Interviewer: The target is a DUF2283 domain-containing protein from Mycobacteriaceae.

Target sequence: MTRARIEVDHSARAAYIDLGTESRGVASTVEVSPTINVDLDEFGMAVGVELLSLSLRSLPLADLWAKCHFRDEHAALIEENLPAILELLAGGQVSSATQGETSSVGGFQLA

Starting nanobody, numbered sequentially: EVQLVESGGGLVQAGGSLRLSCVASGIISEDSLMAWYRQPPGNERDWVATIEGDFTDYADSVKGRFTVSRDNAKNTLYLQMNSLEPEDTATYYCWDDEYQIWGQGTLVTVSS

Here is the predicted structure of the unmutated complex.
């Protein structure tokens, strides 16, 4: 059972999509854009996506798929959850005034 | 969709100044992250400056000489480059994080 999940840290202004692969560790990292990196295992398969900005209004999916090898199920999970991911980055249903300093960390499971 | 177009590049003598502009064809949020990068001939693209809301930051090599700013009414990002040196020679690119897009670049050549 794959437990892909996203976590956001609003104080660090960053988020990470963990694709829930059986851990092989990160063998390399590919920069897709100045604020998006993809971590790869030793076989060149994506294991995580690092978002270094919370101001995104879209993900460059075509570039992601072209530059990095994602399992079909992981690509589908990202595409299916994209609206929720972008809402999480923007602070979701919690207004920025109430989300405050109590946490700055949030997340959810993609599947 | 939204496109970024840089301008203002050209040939300038060392010690001179240039102001680069990056005009967006659509609306970009006032506090979005935008940045300047440059690619020297035969080299990789290097970060130059970032602006996000009121926050600005600069690469050490340009700090004190370059200033990034934006005019949200004109959908324009600027890079003021002073005390130019030959090593500043590069193609300068504008980046917008909100849409994850690059401009086409504008060439700056600094002669000695």
């Amino acid at each position: 059972m794959t437990r892909a999940r996203i976590e956001v840290d609003h104080s660090a202004r960053a988020a990470y999509i963990d694709l829930g692969t059986e851990s092989r560790g990160v063998a390399s990292t590919v920069e897709v854009s100045p604020t998006i990196n993809v971590d790869l295992d030793e076989f060149g398969m994506a294991v995580g996506v690092e978002l270094l900005s919370l101001s995104l209004r879209s993900l460059p999916l075509a570039d992601l798929w072209a530059k990095c090898h994602f399992r079909d199920e992981h690509a589908a999970l990202i595409e299916e959850n994209l609206p929720a991911i972008l809402e999480l980055l923007a602070g979701g249903q919690v207004s920025s005034a109430t989300q405050g300093e109590t946490s700055s960390v949030g997340g959810f499971q993609l599947a | 969709e939204v496109q970024l177009v840089e301008s203002g590049g050209g040939l300038v003598q060392a010690g001179g100044s240039l102001r680069l502009s990056c005009v967006a064809s659509g609306i970009i949020s006032e506090d979005s992250l935008m940045a300047w990068y440059r690619q020297p001939p035969g080299n990789e693209r290097d970060w130059v400056a970032t602006i996000e809301g009121d926050f600005t930051d600069y690469a050490d090599s340009v700090k004190g000489r370059f200033t990034v700013s934006r005019d949200n009414a004109k959908n324009t990002l600027y890079l003021q480059m002073n005390s130019l040196e030959p090593e500043d020679t590069a193609t300068y690119y504008c980046w917008d994080d909100e849409y994850q897009i690059w401009g086409q670049g504008t060439l700056v050549t600094v002669s000695s």

Designer: All structures and binding effects here are computed predictions, not measurements.

Interviewer: The first step is L33→H in the binder's CDR1, where leucine only grazes target S55. Does it improve predicted binding?

Designer: No, it is neither better nor worse. Histidine rests against target T35 and makes a backbone hydrogen bond with S55, apparently for little net benefit. Leucine stays.

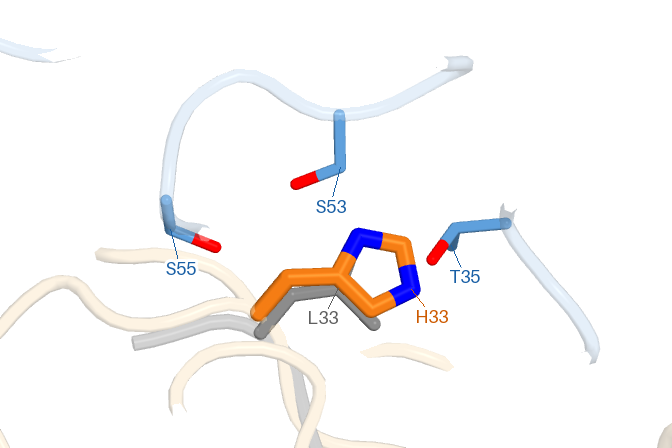
L33→H near target T35, S53 and S55, with the old side chain gray, the new one orange and target residues blue. The close-ups each come from a single predicted structure, whose polar contacts are dashed; the text counts only contacts that most of the models share.

Interviewer: In the binder's CDR3, E98 lies against target R57, forming a salt bridge and a backbone-to-backbone hydrogen bond. Gain, loss or no change from E98→M?

Designer: A predicted gain, and this becomes the baseline. Methionine keeps the backbone bond and the packing, though the salt bridge goes, as does binder Y99's hydrogen bond to R57. Nonpolar contact along the arginine may be worth more than the charge pair.

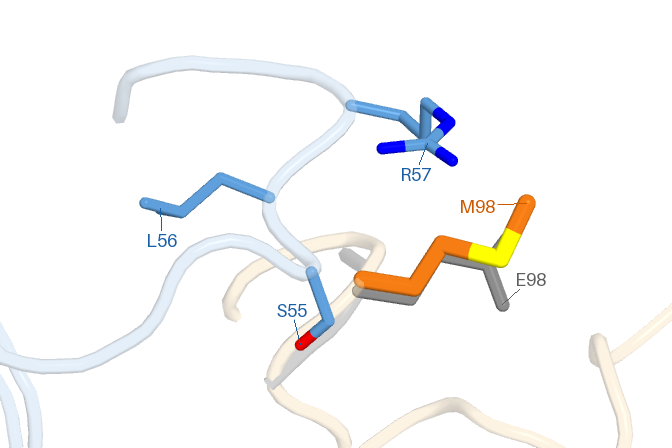
E98→M beside target S55, L56 and R57.

Interviewer: Binder Y99 now has a backbone hydrogen bond with target S58. True or false: Y99→F weakens predicted binding.

Designer: False, it barely shifts. Phenylalanine only brushes S58, so that bond and the tyrosine hydroxyl both seem dispensable. The baseline keeps tyrosine.

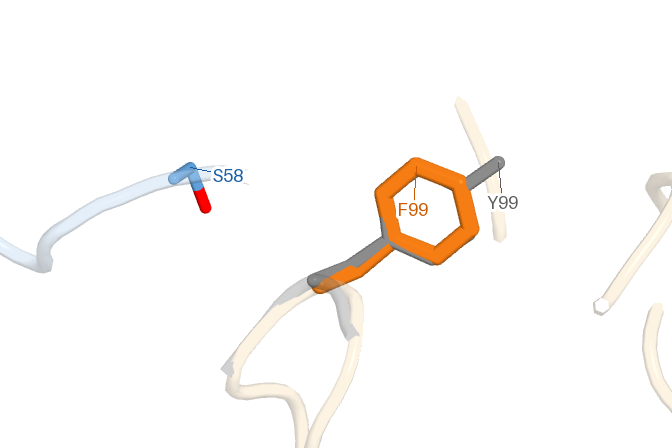
Y99→F near target S58.

Interviewer: Binder D97, also in CDR3, nestles against target T35 and hydrogen-bonds to T35, S53 and S55. Is D97→Y an improvement?

Designer: No, a large predicted regression, with no reliable placement for the binder. The ring is probably too bulky for this cluster of hydroxyls.

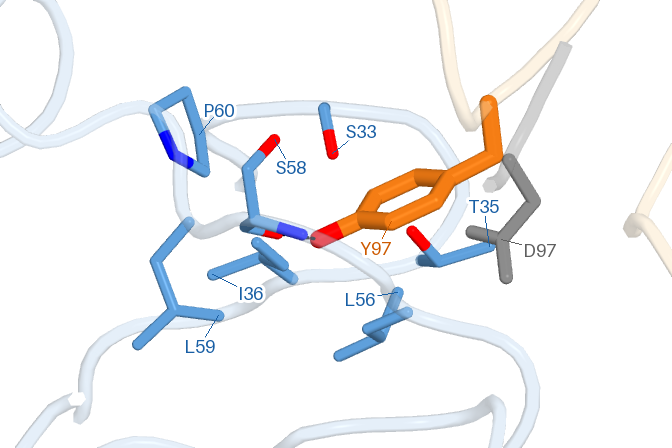
D97→Y with target residues including T35, I36 and L56.

Interviewer: And D97→N, starting from those same contacts: gain, loss or no change?

Designer: A large predicted gain, which we carry forward. Asparagine still touches target T35 and bonds to T35 and S53, though not S55, while binder M98 adds a backbone-to-backbone bond with target S58. A neutral amide may be cheaper to withdraw from water than a carboxylate, and it can donate hydrogen bonds as well as accept them.

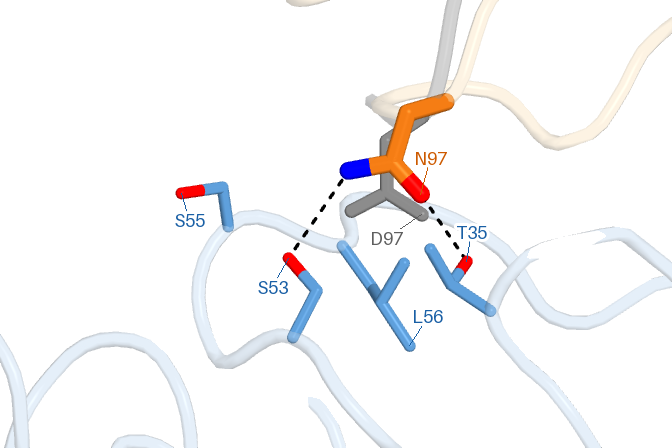
D97→N among target T35, S53, S55 and L56.

Interviewer: Binder W95, in CDR3, lies against target P34 and T35. True or false: W95→H makes a weaker binder.

Designer: True, much weaker in the prediction. Histidine retains only the P34 contact, and binder Q100 loses its hydrogen bond to target T35. The smaller ring likely covers too little of this loop.

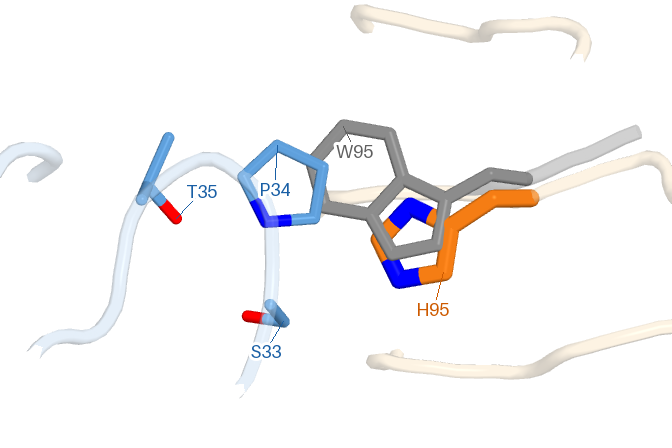
W95→H beside target S33, P34 and T35.

Interviewer: Binder N97 touches target T35 and bonds to T35 and S53. Does N97→A improve on that?

Designer: No, predicted binding falls sharply. Alanine still meets T35, but those hydrogen bonds vanish, along with binder M98's bond to target S58. Binder L33 now contacts target T35, and binder W95 trades T35 for target S33. Such packing apparently cannot replace the polar links.

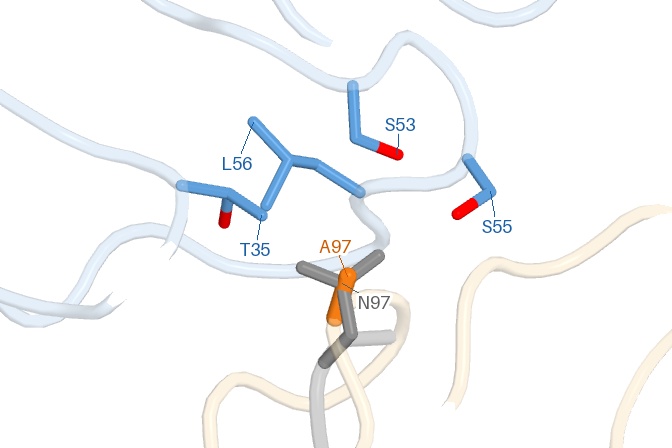
N97→A among target T35, S53, S55 and L56.

Interviewer: Binder Q100, in CDR3, hydrogen-bonds to target S33 and T35 and fits against I36, L56 and P60. Gain, loss or no change from Q100→I?

Designer: A heavy predicted loss, leaving the binding arrangement uncertain. Isoleucine might suit the nonpolar neighbors, but its side chain cannot hydrogen-bond, which plausibly matters here.

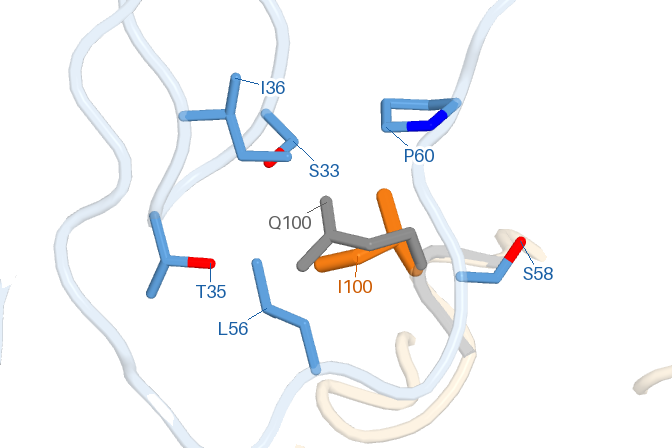
Q100→I laid onto the earlier design's pose, with target S33, T35, I36, L56 and P60.

Interviewer: Back to binder N97 and its bonds to target T35 and S53. True or false: N97→V weakens binding.

Designer: True, it is predicted to be far weaker, and no trustworthy complex emerges. Valine is close in size, so the missing polar group is a likely cause, perhaps compounded by its branching.

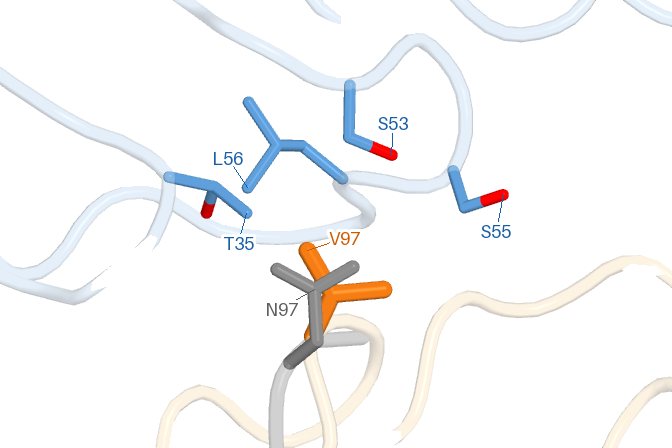
N97→V with target T35, S53, S55 and L56.

Interviewer: Q100→S puts a hydroxyl in place of the binder amide that reaches target S33 and T35. Is that an improvement?

Designer: No, a large computed regression, without a dependable pose. Serine is polar, but probably too short to make those bonds or fill the space by target I36, L56 and P60.

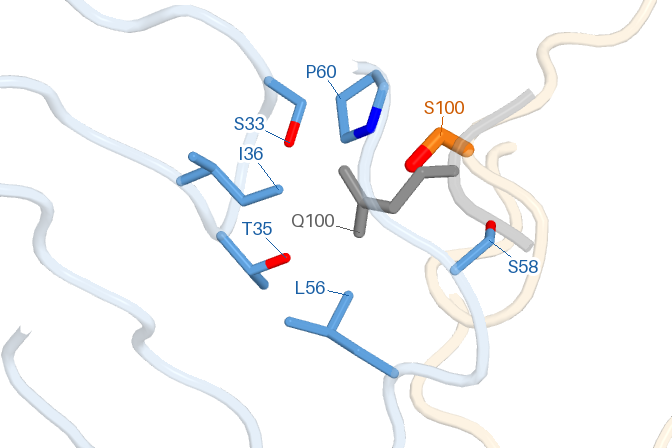
Q100→S with target S33, T35, I36, L56 and P60.

Interviewer: Q100→L replaces that same glutamine, which lies against target I36, L56 and P60. Gain, loss or no change?

Designer: A large predicted loss, and the binder's position is unresolved. Leucine offers similar bulk, which suggests that filling the space is insufficient without the hydrogen bonds.

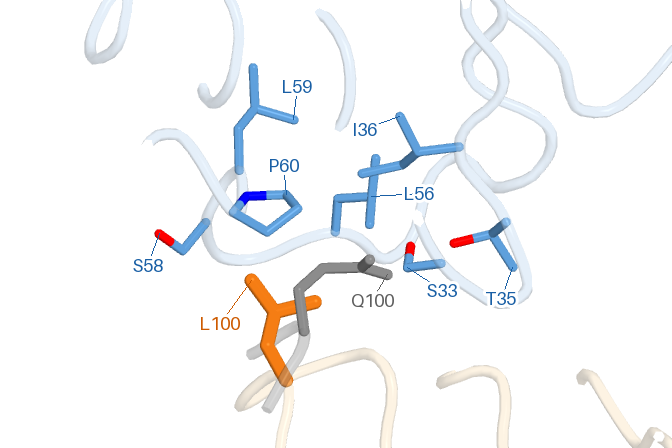
Q100→L with target residues including S33, T35, I36 and L56.

Interviewer: True or false: N97→K, at the binder position bonded to target T35 and S53, weakens predicted binding.

Designer: True, by a wide margin, and no convincing pose appears. Lysine can donate hydrogen bonds, but likely overshoots these partners and brings a charge that is costly to bury.

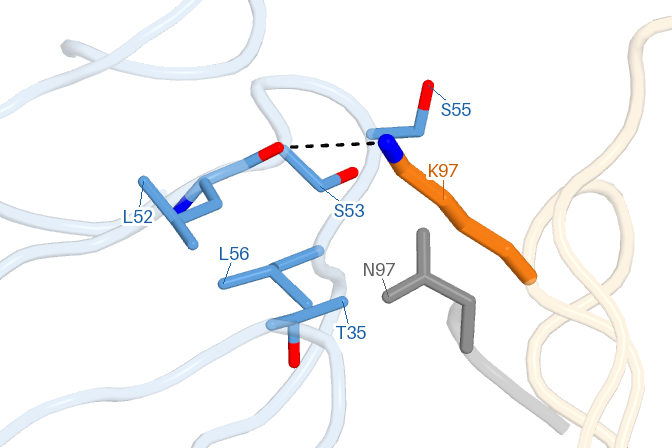
N97→K with target T35, L52, S53, S55 and L56.

Interviewer: In the current baseline, binder Y99 leans against target R57. Does Y99→K improve binding?

Designer: No, a predicted regression. Lysine loses that contact and only skims target S58. An aromatic ring presumably makes a better neighbor for arginine than another positive charge does.

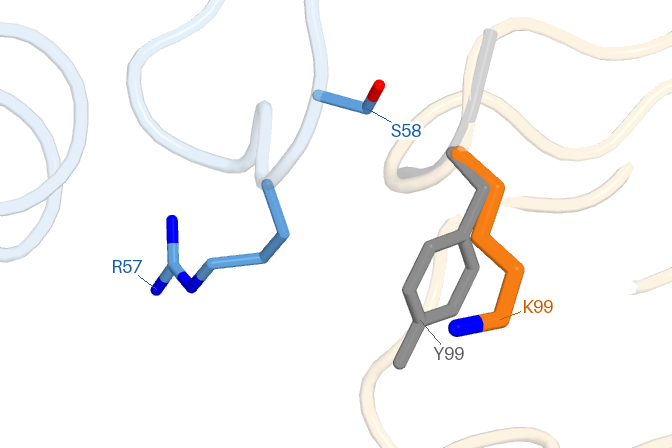
Y99→K near target R57 and S58.

Interviewer: Gain, loss or no change from N97→F, replacing the binder amide that bonds to target T35 and S53?

Designer: A steep predicted loss, with no credible docking. Like tyrosine, phenylalanine is probably too large, and it offers the target's hydroxyls no bonding partner.

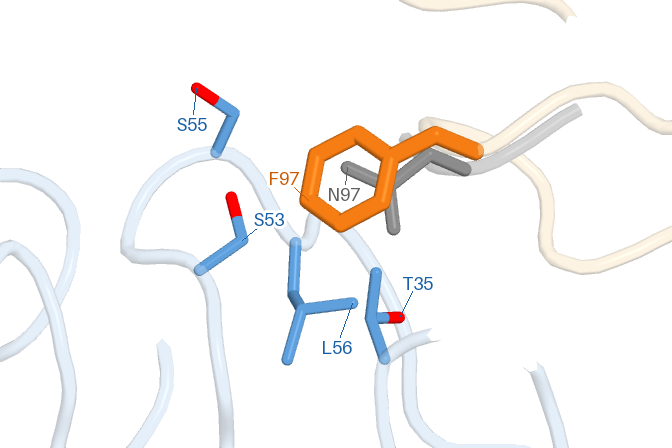
N97→F with target T35, S53, S55 and L56.

Interviewer: True or false: Y99→R, replacing the binder ring that rests on target R57, makes a weaker binder.

Designer: True, far weaker in the model. The new arginine puts its positive charge close to R57. Repulsion could explain why it fares worse than lysine, which makes no such close approach.

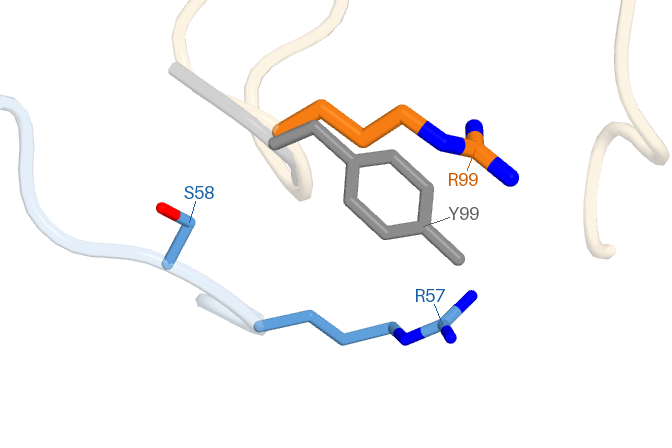
Y99→R near target R57 and S58.

Interviewer: Q100→E keeps the shape of the binder side chain bonded to target S33 and T35. Is it an improvement?

Designer: No, predicted binding drops greatly, and the pose is in doubt. Glutamate lacks the amide's hydrogen-bond donor and would put a charge beside nonpolar target I36, L56 and P60. Either could be responsible.

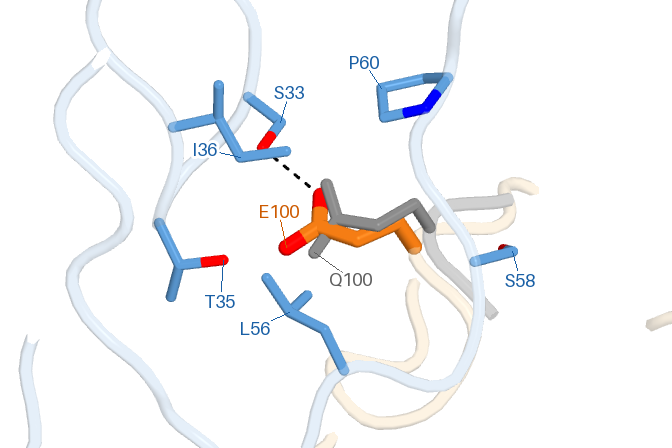
Q100→E with target S33, T35, I36, L56 and P60.

Interviewer: Binder W95 covers target P34 and T35. Gain, loss or no change from W95→L?

Designer: A large predicted loss. The pose shifts, and leucine keeps only P34. Binder M98 picks up contact with target S55, but binder N97 loses its bond to S53, Q100 its bond to T35, and W102 its contact with P34. Together with the histidine result, this suggests that tryptophan's broad ring holds the surrounding interface in place.

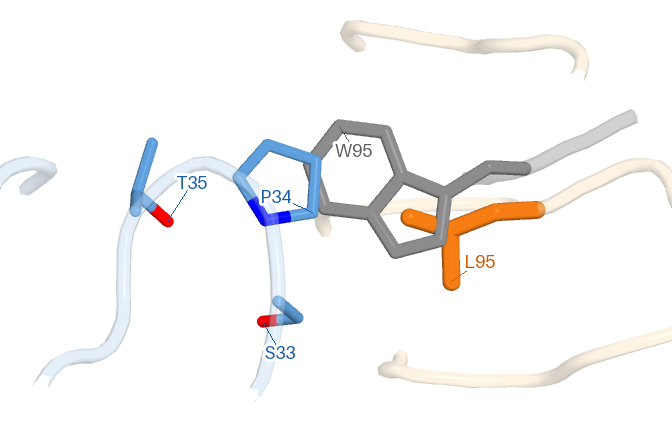
W95→L beside target S33, P34 and T35.

Interviewer: Which design comes out best overall?

Designer: The one carrying E98→M and D97→N. It is predicted to bind far better than the starting nanobody, with a confidently modelled interface.

Final sequence: EVQLVESGGGLVQAGGSLRLSCVASGIISEDSLMAWYRQPPGNERDWVATIEGDFTDYADSVKGRFTVSRDNAKNTLYLQMNSLEPEDTATYYCWDNMYQIWGQGTLVTVSS

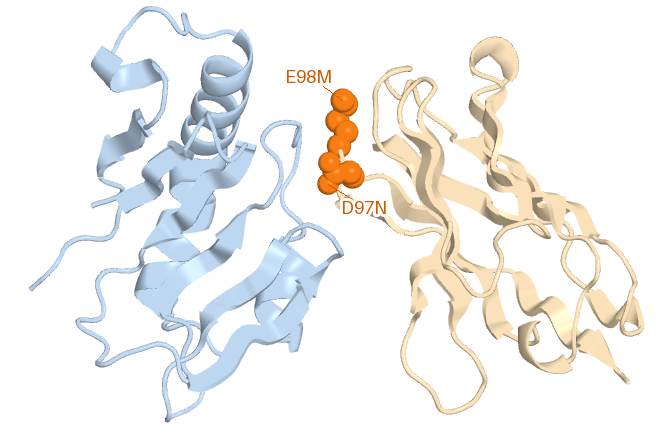
The whole final complex, with the target pale blue, the binder pale orange and side chains that differ from the start as orange spheres.

Interviewer: What does this target want from a binder?

Designer: The predictions favor an interface carried mainly by CDR3, with neutral amides at binder positions 97 and 100. Asparagine at 97 bonds to target T35 and S53. Aspartate also fits but does much less well, and nonpolar, bulky or positively charged replacements fare badly. Glutamine at 100 bonds to target S33 and T35 while lying against I36, L56 and P60, and shorter, nonpolar or acidic substitutes are all disfavored.

At binder position 95, the predictions favor tryptophan over smaller side chains for covering target P34 and T35. The binder's framework residues Y37 and W102 also contact P34, though neither is tested. Beside target R57, methionine is preferred to glutamate at binder position 98, whose backbone pairs with R57 and S58. Binder position 99 is best kept aromatic and free of positive charge.